# Fitting a minibinder to a NUDIX domain protein

How does a small protein hold on to a surface made of exposed backbone, greasy side chains and scattered charges? Backbone asks for well-aimed hydrogen bonds, nonpolar groups ask for a matching shape, and charges must be offered something to rival water. That was the problem posed by our target, a NUDIX domain-containing protein from Bacillaceae.

The target sequence: MDERLDVLDDDLQVIGQEYRKAVHEQEWLHAAFQCWLYMYRNGIPYLFFQVRNARVNYPNLLDITVGGHLKAGEGPEEGSREMKEEVGLEVPFAELTPLGIIRDTLQQPNGKQDRECCYVYAYHYKRDITELRINPDEVAGIVCLPMDDFKQILERNDHHYRTEALTYQGNQIRTQSLNLTIKDFVPHTEAYYEFVLDHLSQLHNAK

The starting minibinder, 75 residues long: MRKVEIIDFKDLTLTQLSRFFGSRTVEFFLTHYKNNKSKSLHEIVKEFLEKNVKDKSSRLYYFDLLIYFLEKLDK

Folding the sequences together gives this model.
């Protein structure tokens, strides 16, 4: 059954509830939950990316660790269920670090705009990466790479950047040298990625 | 054209801010601050963060933001 979403006005007030298909077809503003996982390895911060499923929009691209639409009537606390649904992670909502609220517009392959009010959080993941239970219907894998390397990838535009990453797929963790450009990532705006990195850098430097 | 707008918290209603920070934050404030005026708002925020946020860097990062939100909620 197609899920229903809250429809938002420009002041982010709920003005109705509509089926997801209609929301995307009519380009109505709706809400999403997003959470970035990060960790430290020898004092170096790493950022977790999901590998998108091959059968969805932006197939096989690296995206926000966890994210999804808020269903009708859900706030971001209820929407944090996406963490369990996508990567099997259950944490109290209070342990998520609020980063901000962002209005983001992403152009879909069909030419329609996906207009989202994103509630953006972060979580310091401290357990073994293999304890994440990837839902293969949602996520193809996880790639962890140094935050500074991702910053370089953004700044170098379309030039390849070599990063020593951890990949988690098929219950296997591997250390891999990857040669990435910004085109290997879902094309959220540069301003979105800069917002995330700026706030995570502030969080990292708060000692 | 693809565009991102970072929402300024001053443009949000208390309801929207409460949803962003979550029900546990609001409940903690109402239970511990409104019912025990012997503690400052700074003390209450520190207690909430120590109880609910295990990561020290995360606690330090969000202290001022929580102060802002809870001062607004108190009004």
């Amino acid at each position: 059954m197609d899920e229903r979403l809250d429809v938002l006005d420009d002041d982010l007030q709920v003005i109705g509830q509509e089926y997801r298909k209609a929301v995307h077809e009519q380009e109505w503003l709706h809400a999403a939950f997003q959470c970035w996982l990060y960790m430290y390895r020898n004092g170096i911060p790493y950022l977790f990316f999901q590998v998108r499923n091959a059968r969805v929009n932006y197939p096989n691209l690296l995206d926000i660790t966890v994210g999804g639409h808020l269903k009708a009537g859900e706030g971001p606390e209820e929407g944090s269920r996406e963490m369990k649904e996508e990567v099997g992670l259950e944490v109290p909502f209070a342990e998520l670090t609020p980063l901000g609220i962002i209005r983001d517009t992403l152009q879909q392959p069909n030419g329609k705009q996906d207009r989202e009010c994103c509630y953006v959080y972060a979580y310091h993941y401290k357990r073994d990466i293999t304890e994440l239970r990837i839902n293969p219907d949602e996520v193809a894998g996880i790639v962890c790479l140094p935050m500074d390397d991702f910053k370089q990838i953004l700044e170098r535009n379309d030039h390849h950047y070599r990063t020593e990453a951890l990949t988690y797929q098929g219950n296997q963790i591997r250390t891999q040298s990857l040669n990435l450009t910004i085109k290997d990532f879902v094309p959220h705006t540069e301003a979105y990625y800069e917002f995330v990195l700026d706030h995570l850098s502030q969080l990292h430097n708060a000692k | 054209m693809r565009k991102v707008e970072i929402i300024d918290f001053k443009d949000l209603t208390l309801t929207q801010l409460s949803r962003f920070f979550g029900s546990r934050t609001v409940e903690f404030f109402l239970t511990h601050y409104k019912n025990n005026k012997s503690k400052s708002l700074h003390e209450i925020v520190k207690e909430f963060l120590e109880k609910n946020v295990k990561d020290k860097s995360s606690r330090l990062y969000y202290f001022d933001l929580l102060i802002y939100f809870l001062e607004k909620l108190d009004k």

Every structure and binding outcome here came from computational prediction, and none was measured.

In the starting model, a short binder strand paired with the target's strand from I101 to T105, while binder helices lay across the neighboring surface. At each step, a script made replacements in the incumbent, the best design so far, and the variant was compared with it. Replacements always refer to the binder.

## 1. The first helix and a nearby loop

We begin with L12→Y + Q16→M + F20→Y. Binder L12 had only grazed the target's own L12 and I101, while Q16 hydrogen-bonded to the backbone of target D11 and L12. F20 lay against target P98, G100, I101, Y119 and Y121, and its backbone bonded to Y121.

The variant was predicted to bind far more weakly. It had no reliable placement on the target, leaving no new contacts to read. Methionine cannot make glutamine's hydrogen bonds, and both tyrosines added polar bulk, but these possible causes could not be separated.

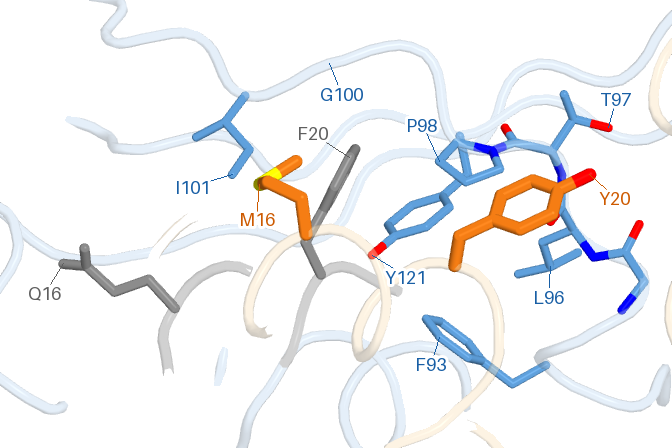
F20→Y and Q16→M, laid onto the earlier pose near target P98, G100, I101 and Y121, with old side chains gray, new ones orange and target residues blue. Dashes in these pictures mark polar contacts in a single prediction; the text follows the consensus of the predictions, so the two can differ.

## 2. The approach to the fourth helix

Next came K54→E + S57→D. K54 had formed a salt bridge with target E95, and S57 had brushed target L203 and A206.

Predicted binding was stronger, and this variant became the incumbent. E54 packed against E95 and reached it with a backbone hydrogen bond, despite their like charges. D57 only skimmed L203, and binder L60 lost touch with target K207. These contacts did not readily explain the gain, but the original salt bridge was evidently dispensable.

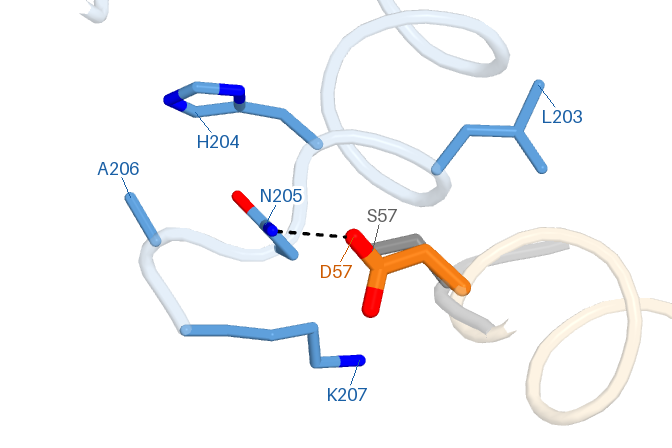
S57→D beside target residues L203 through K207.

## 3. The strand and the second helix

This step tried V4→W + I6→M + S23→R. V4 had nestled among target I102, D104, T189 and Y192, and I6 had rested on F195. S23 had hydrogen-bonded to target E77 through both backbone and side chain.

The result was expected to be a weaker binder, so the incumbent stayed. W4 reached target A191 and F195 but left D104, and M6 kept F195. R23 retained the backbone bond and gained a salt bridge with target E78. Extra contacts thus guaranteed nothing; perhaps tryptophan was too bulky for a site that accommodated valine.

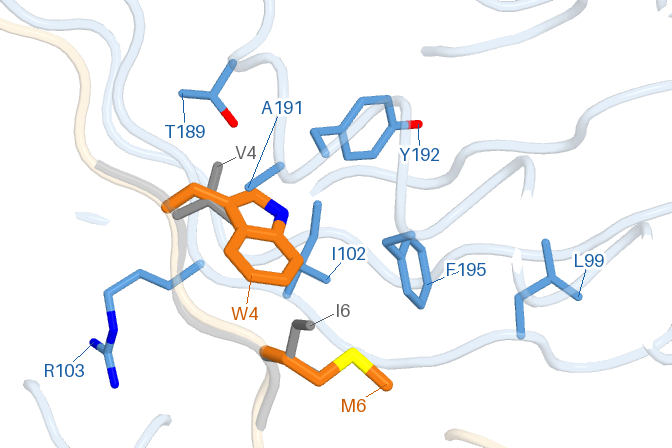
V4→W and I6→M near target I102, T189, A191, Y192 and F195.

## 4. Along the strand

Now consider E5→I + D8→A. E5 had held target R103 through both backbone pairing and a salt bridge, whereas D8 had no lasting contact.

Together they were predicted to destabilize the complex severely. I5 now touched target H199 instead of R103, and A8 grazed I101. Binder K3 lost its backbone pairing with target T105, and V4 left Y192. The strand appeared to have slipped, plausibly because isoleucine offered no charge to hold it beside R103.

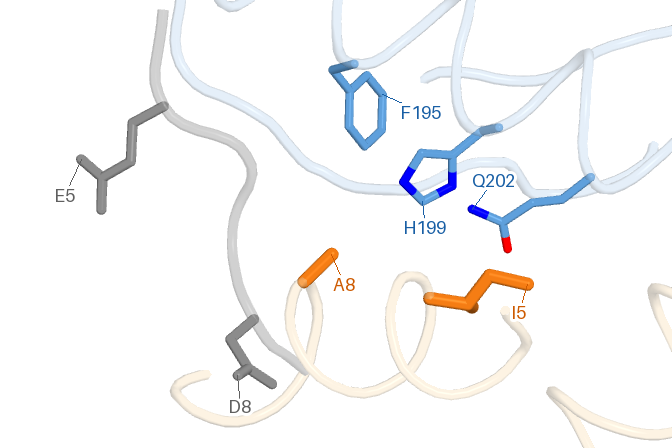
E5→I and D8→A, with the old binder laid onto the new pose near target F195, H199 and Q202.

## 5. Strand and distant loop

The combination here was E5→Y + I6→Y + D55→H. E5 and I6 had engaged target R103 and F195, respectively. D55 had hydrogen-bonded to target H124 and formed a salt bridge with K126.

Predicted binding was much weaker, and no trustworthy pose emerged. Adjacent tyrosines may have crowded the strand. This was also another poor result without E5, although it had never been replaced alone.

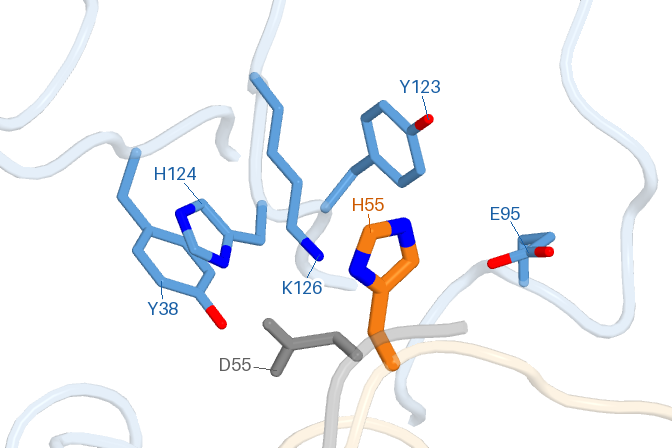
D55→H, laid onto the earlier pose near target E95, H124 and K126.

## 6. The loop after the strand

With F9→L + L12→E, we turn to residues that made only glancing contact: F9 with target G100, and binder L12 with target L12 and I101.

This pair was expected to hurt badly, and the binder could not be placed with confidence. Glutamate brought charge to a nonpolar neighborhood, and F9 may have supported the binder's own fold. The sparse original contacts could not settle the matter.

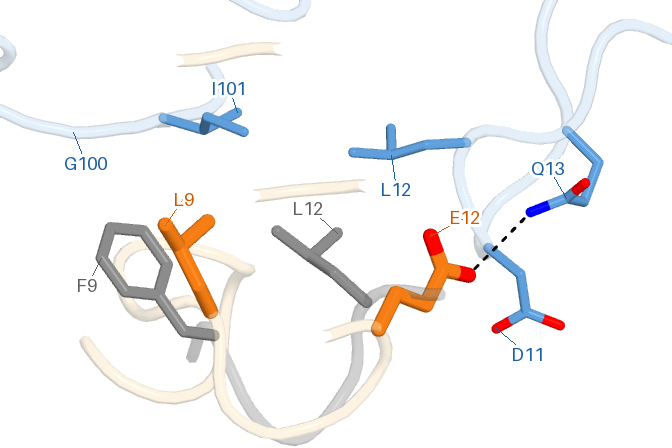
L12→E and F9→L near target L12, G100 and I101.

## 7. Across three helices

The script next made R19→M + S23→G + Y61→H. R19 had bonded to the backbone of target E74, and S23 to E77. Y61 had spread across target T97, L99, Q202 and L203, with a hydrogen bond to H199.

A far weaker binder was expected from this combination. M19 packed on target P76, and G23 kept the backbone bond to E77, but H61 retained only L203. Losing tyrosine's reach was a likely cost, although glycine could also have loosened its helix.

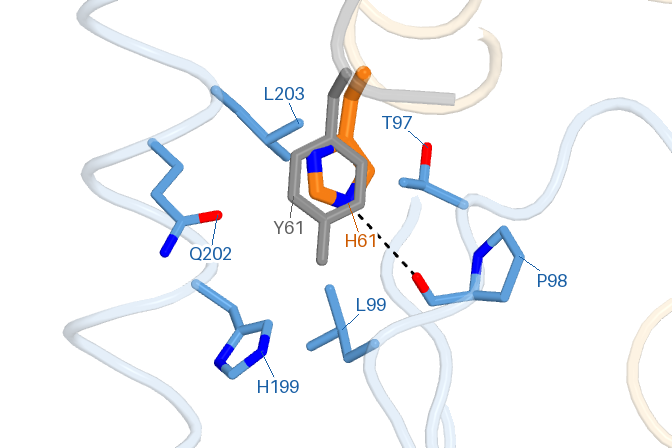
Y61→H among target T97, L99, H199, Q202 and L203.

## 8. Positions 9 and 12

Then came F9→S + L12→I, at the positions lightly touching target G100, L12 and I101.

The variant was predicted to bind much more weakly, with no dependable pose. Since isoleucine kept position 12 nonpolar, added charge could not explain both this step and step 6. Both had removed F9, hinting at a structural role for its ring, though position 12 might also have been sensitive to shape.

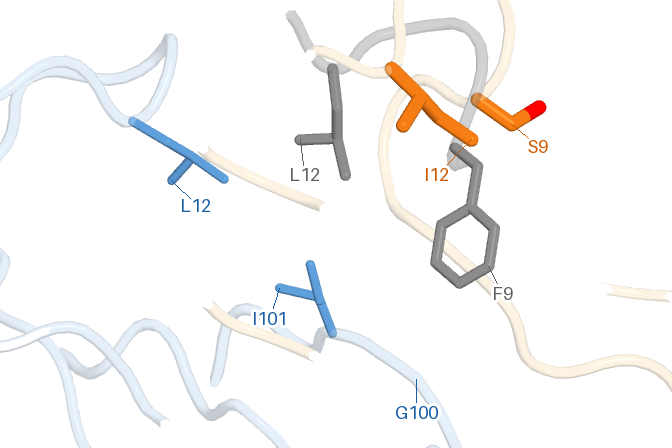
F9→S and L12→I, laid onto the earlier pose beside target L12, G100 and I101.

## 9. Position 20 and the distant loop

Here we had F20→Y + V53→A + D55→N. F20 had covered the target patch around P98 and Y121, V53 had brushed A94 and E95, and D55 had engaged H124 and K126.

Predicted binding fell sharply. Y20 kept the old packing and added hydrogen bonds to the backbone of target L99, G100 and V120, but neither A53 nor N55 held a steady contact. Binder V4 also left target Y192. Burying a hydroxyl may have cost more than its bonds repaid, or the loop may simply have lost its grip.

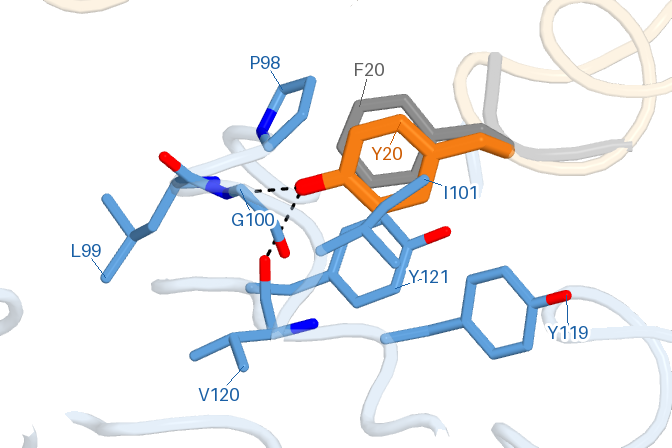
F20→Y among target P98 through I101 and Y119 through Y121.

## 10. Positions 12, 20 and 55

The next set was L12→M + F20→L + D55→S. Binder L12 still only grazed target L12 and I101, F20 occupied the patch around P98, and D55 paired with H124 and K126.

This design was predicted to bind more tightly and took over as incumbent. M12 packed against target I101. L20 gave up Y119 but kept the rest of the patch, and S55 made a backbone hydrogen bond to target E95. Flexible methionine and smaller leucine may have seated the binder better, though no replacement could claim the credit alone. The K126 salt bridge had proved unnecessary in this setting.

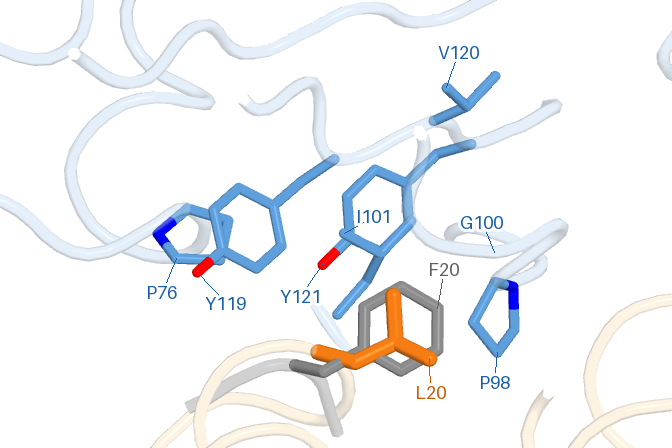
F20→L near target P98, G100, I101, Y119 and Y121.

## 11. The second helix

That design received S23→N + K34→E. By now S23 bonded to target E77 only through its backbone, and K34 had no persistent target contact.

The pair was predicted to stabilize the complex and was carried forward. N23 kept the same backbone bond, and E34 likewise made no steady contact. The interface offered no explanation; an effect on the binder's helix or overall charge was possible.

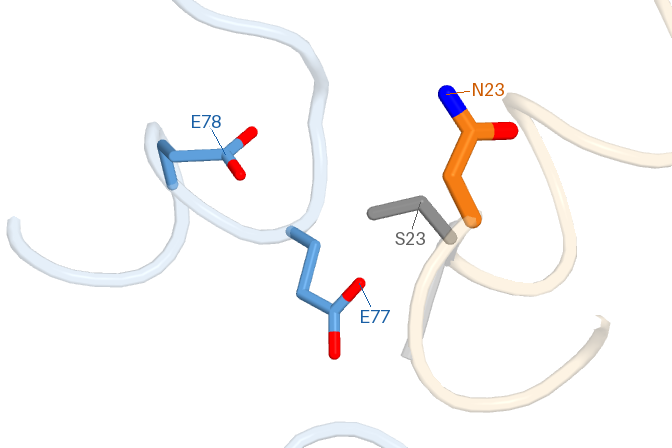
S23→N beside target E77 and E78.

## 12. The fourth helix

Now take S58→A + Y62→N. S58 had hydrogen-bonded to the backbone of target A94 and L96, and through its own backbone to T97. Y62 had packed on target A94 and P98.

Predicted binding was weaker. A58 lost those hydrogen bonds, and N62 traded the old packing for a bond to target T97. Binder L20 also drew away from target G100 and I101. The serine hydroxyl and tyrosine ring had probably helped position this face of the binder.

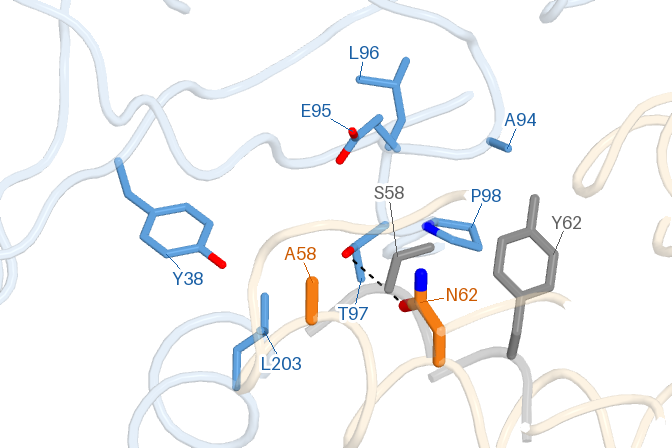
Y62→N and S58→A near target A94 through P98.

## 13. The amino terminus and position 53

This step combined M1→Q + K3→Y + V53→I. M1 and K3 had paired through their backbones with target Q107 and T105, and V53 had rested on A94.

These replacements were expected to hurt, and the incumbent remained. Both backbone pairings survived, but I53 only skimmed target A94 and E95, and binder Y62 lost A94. The larger isoleucine may have disturbed the local fit, though that inference was tentative.

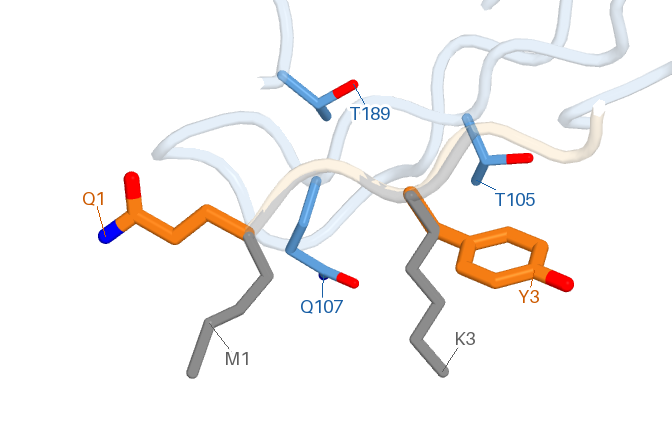
K3→Y and M1→Q beside target T105, Q107 and T189.

## 14. Two charged residues

Next was R19→T + D57→L. R19 had packed on target P76 and hydrogen-bonded to Y119. In this incumbent, D57 bonded to target Y38, packed on L203 and formed a salt bridge with K207.

The variant was predicted to bind more weakly. T19 touched P76 and Y119 without the hydrogen bond, while L57 merely packed on target Y40 and K207. Binder S58 also lost its bonds to target A94 and L96, suggesting that aspartate had helped anchor the neighboring serine.

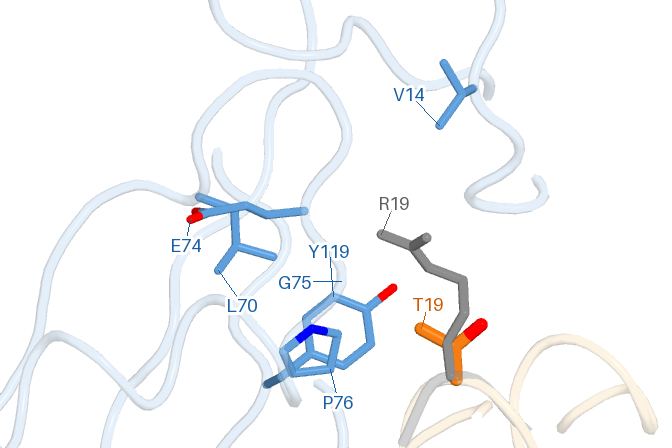
R19→T near target E74, P76 and Y119.

## 15. Positions 25 and 57

In T25→I + D57→T, the old T25 had barely reached target E77 and A94, while D57 had engaged Y38, L203 and K207.

Predicted binding was weaker than the incumbent's. I25 gained packing on target F93 and A94, but T57 kept only L203. Binder N23 lost its bond to target E77, and S58 its bond to A94. Both neutral replacements at position 57 had now accompanied a loss, consistent with a role for the carboxylate, though neither was tested alone.

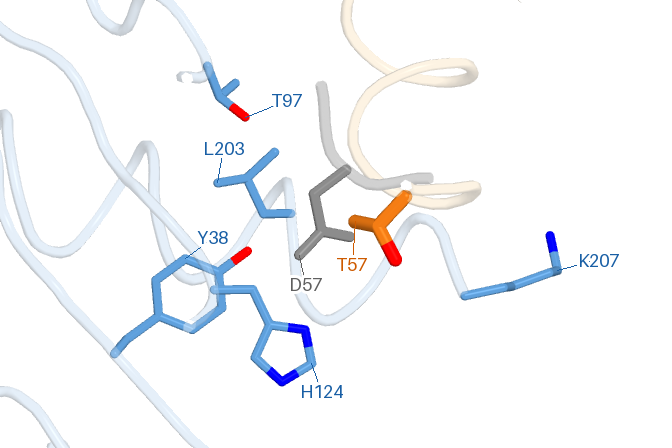
D57→T near target Y38, L203 and K207.

## What this target wants

The best design was the one from step 11, carrying L12→M + F20→L + S23→N + K34→E + K54→E + D55→S + S57→D. It was predicted to bind far more tightly than the start, with a confidently modelled interface.

Its sequence: MRKVEIIDFKDMTLTQLSRLFGNRTVEFFLTHYENNKSKSLHEIVKEFLEKNVESKDSRLYYFDLLIYFLEKLDK

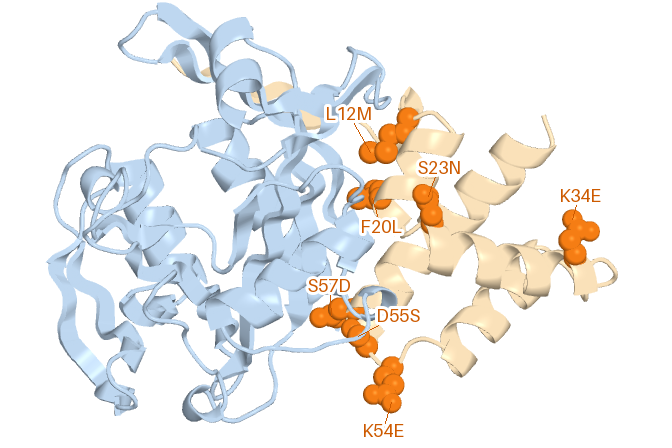
The final complex, with the target pale blue, the binder pale orange and side chains that differ from the start as orange spheres.

Because replacements always came in groups, the lessons for individual positions remain inferences. The predictions favored a binder strand paired along target I101 to Q107, with compact nonpolar V4 and I6 facing Y192 and F195, and with R2 and E5 meeting the opposite charges of D104 and R103. Beside target I101 and P98, they favored methionine at binder position 12 and leucine at 20, with F9 retained nearby.

At the fourth helix, the predictions favored acidic D57 near target Y38 and K207, small polar S58 against the target's backbone, and tyrosines at 61 and 62 for broad packing. They disfavored sets that enlarged the strand's side chains, removed E5, F9 or D57, or put tyrosine at 20. Above all, they favored preserving the strand pairing and the fit of the helices over simply adding contacts.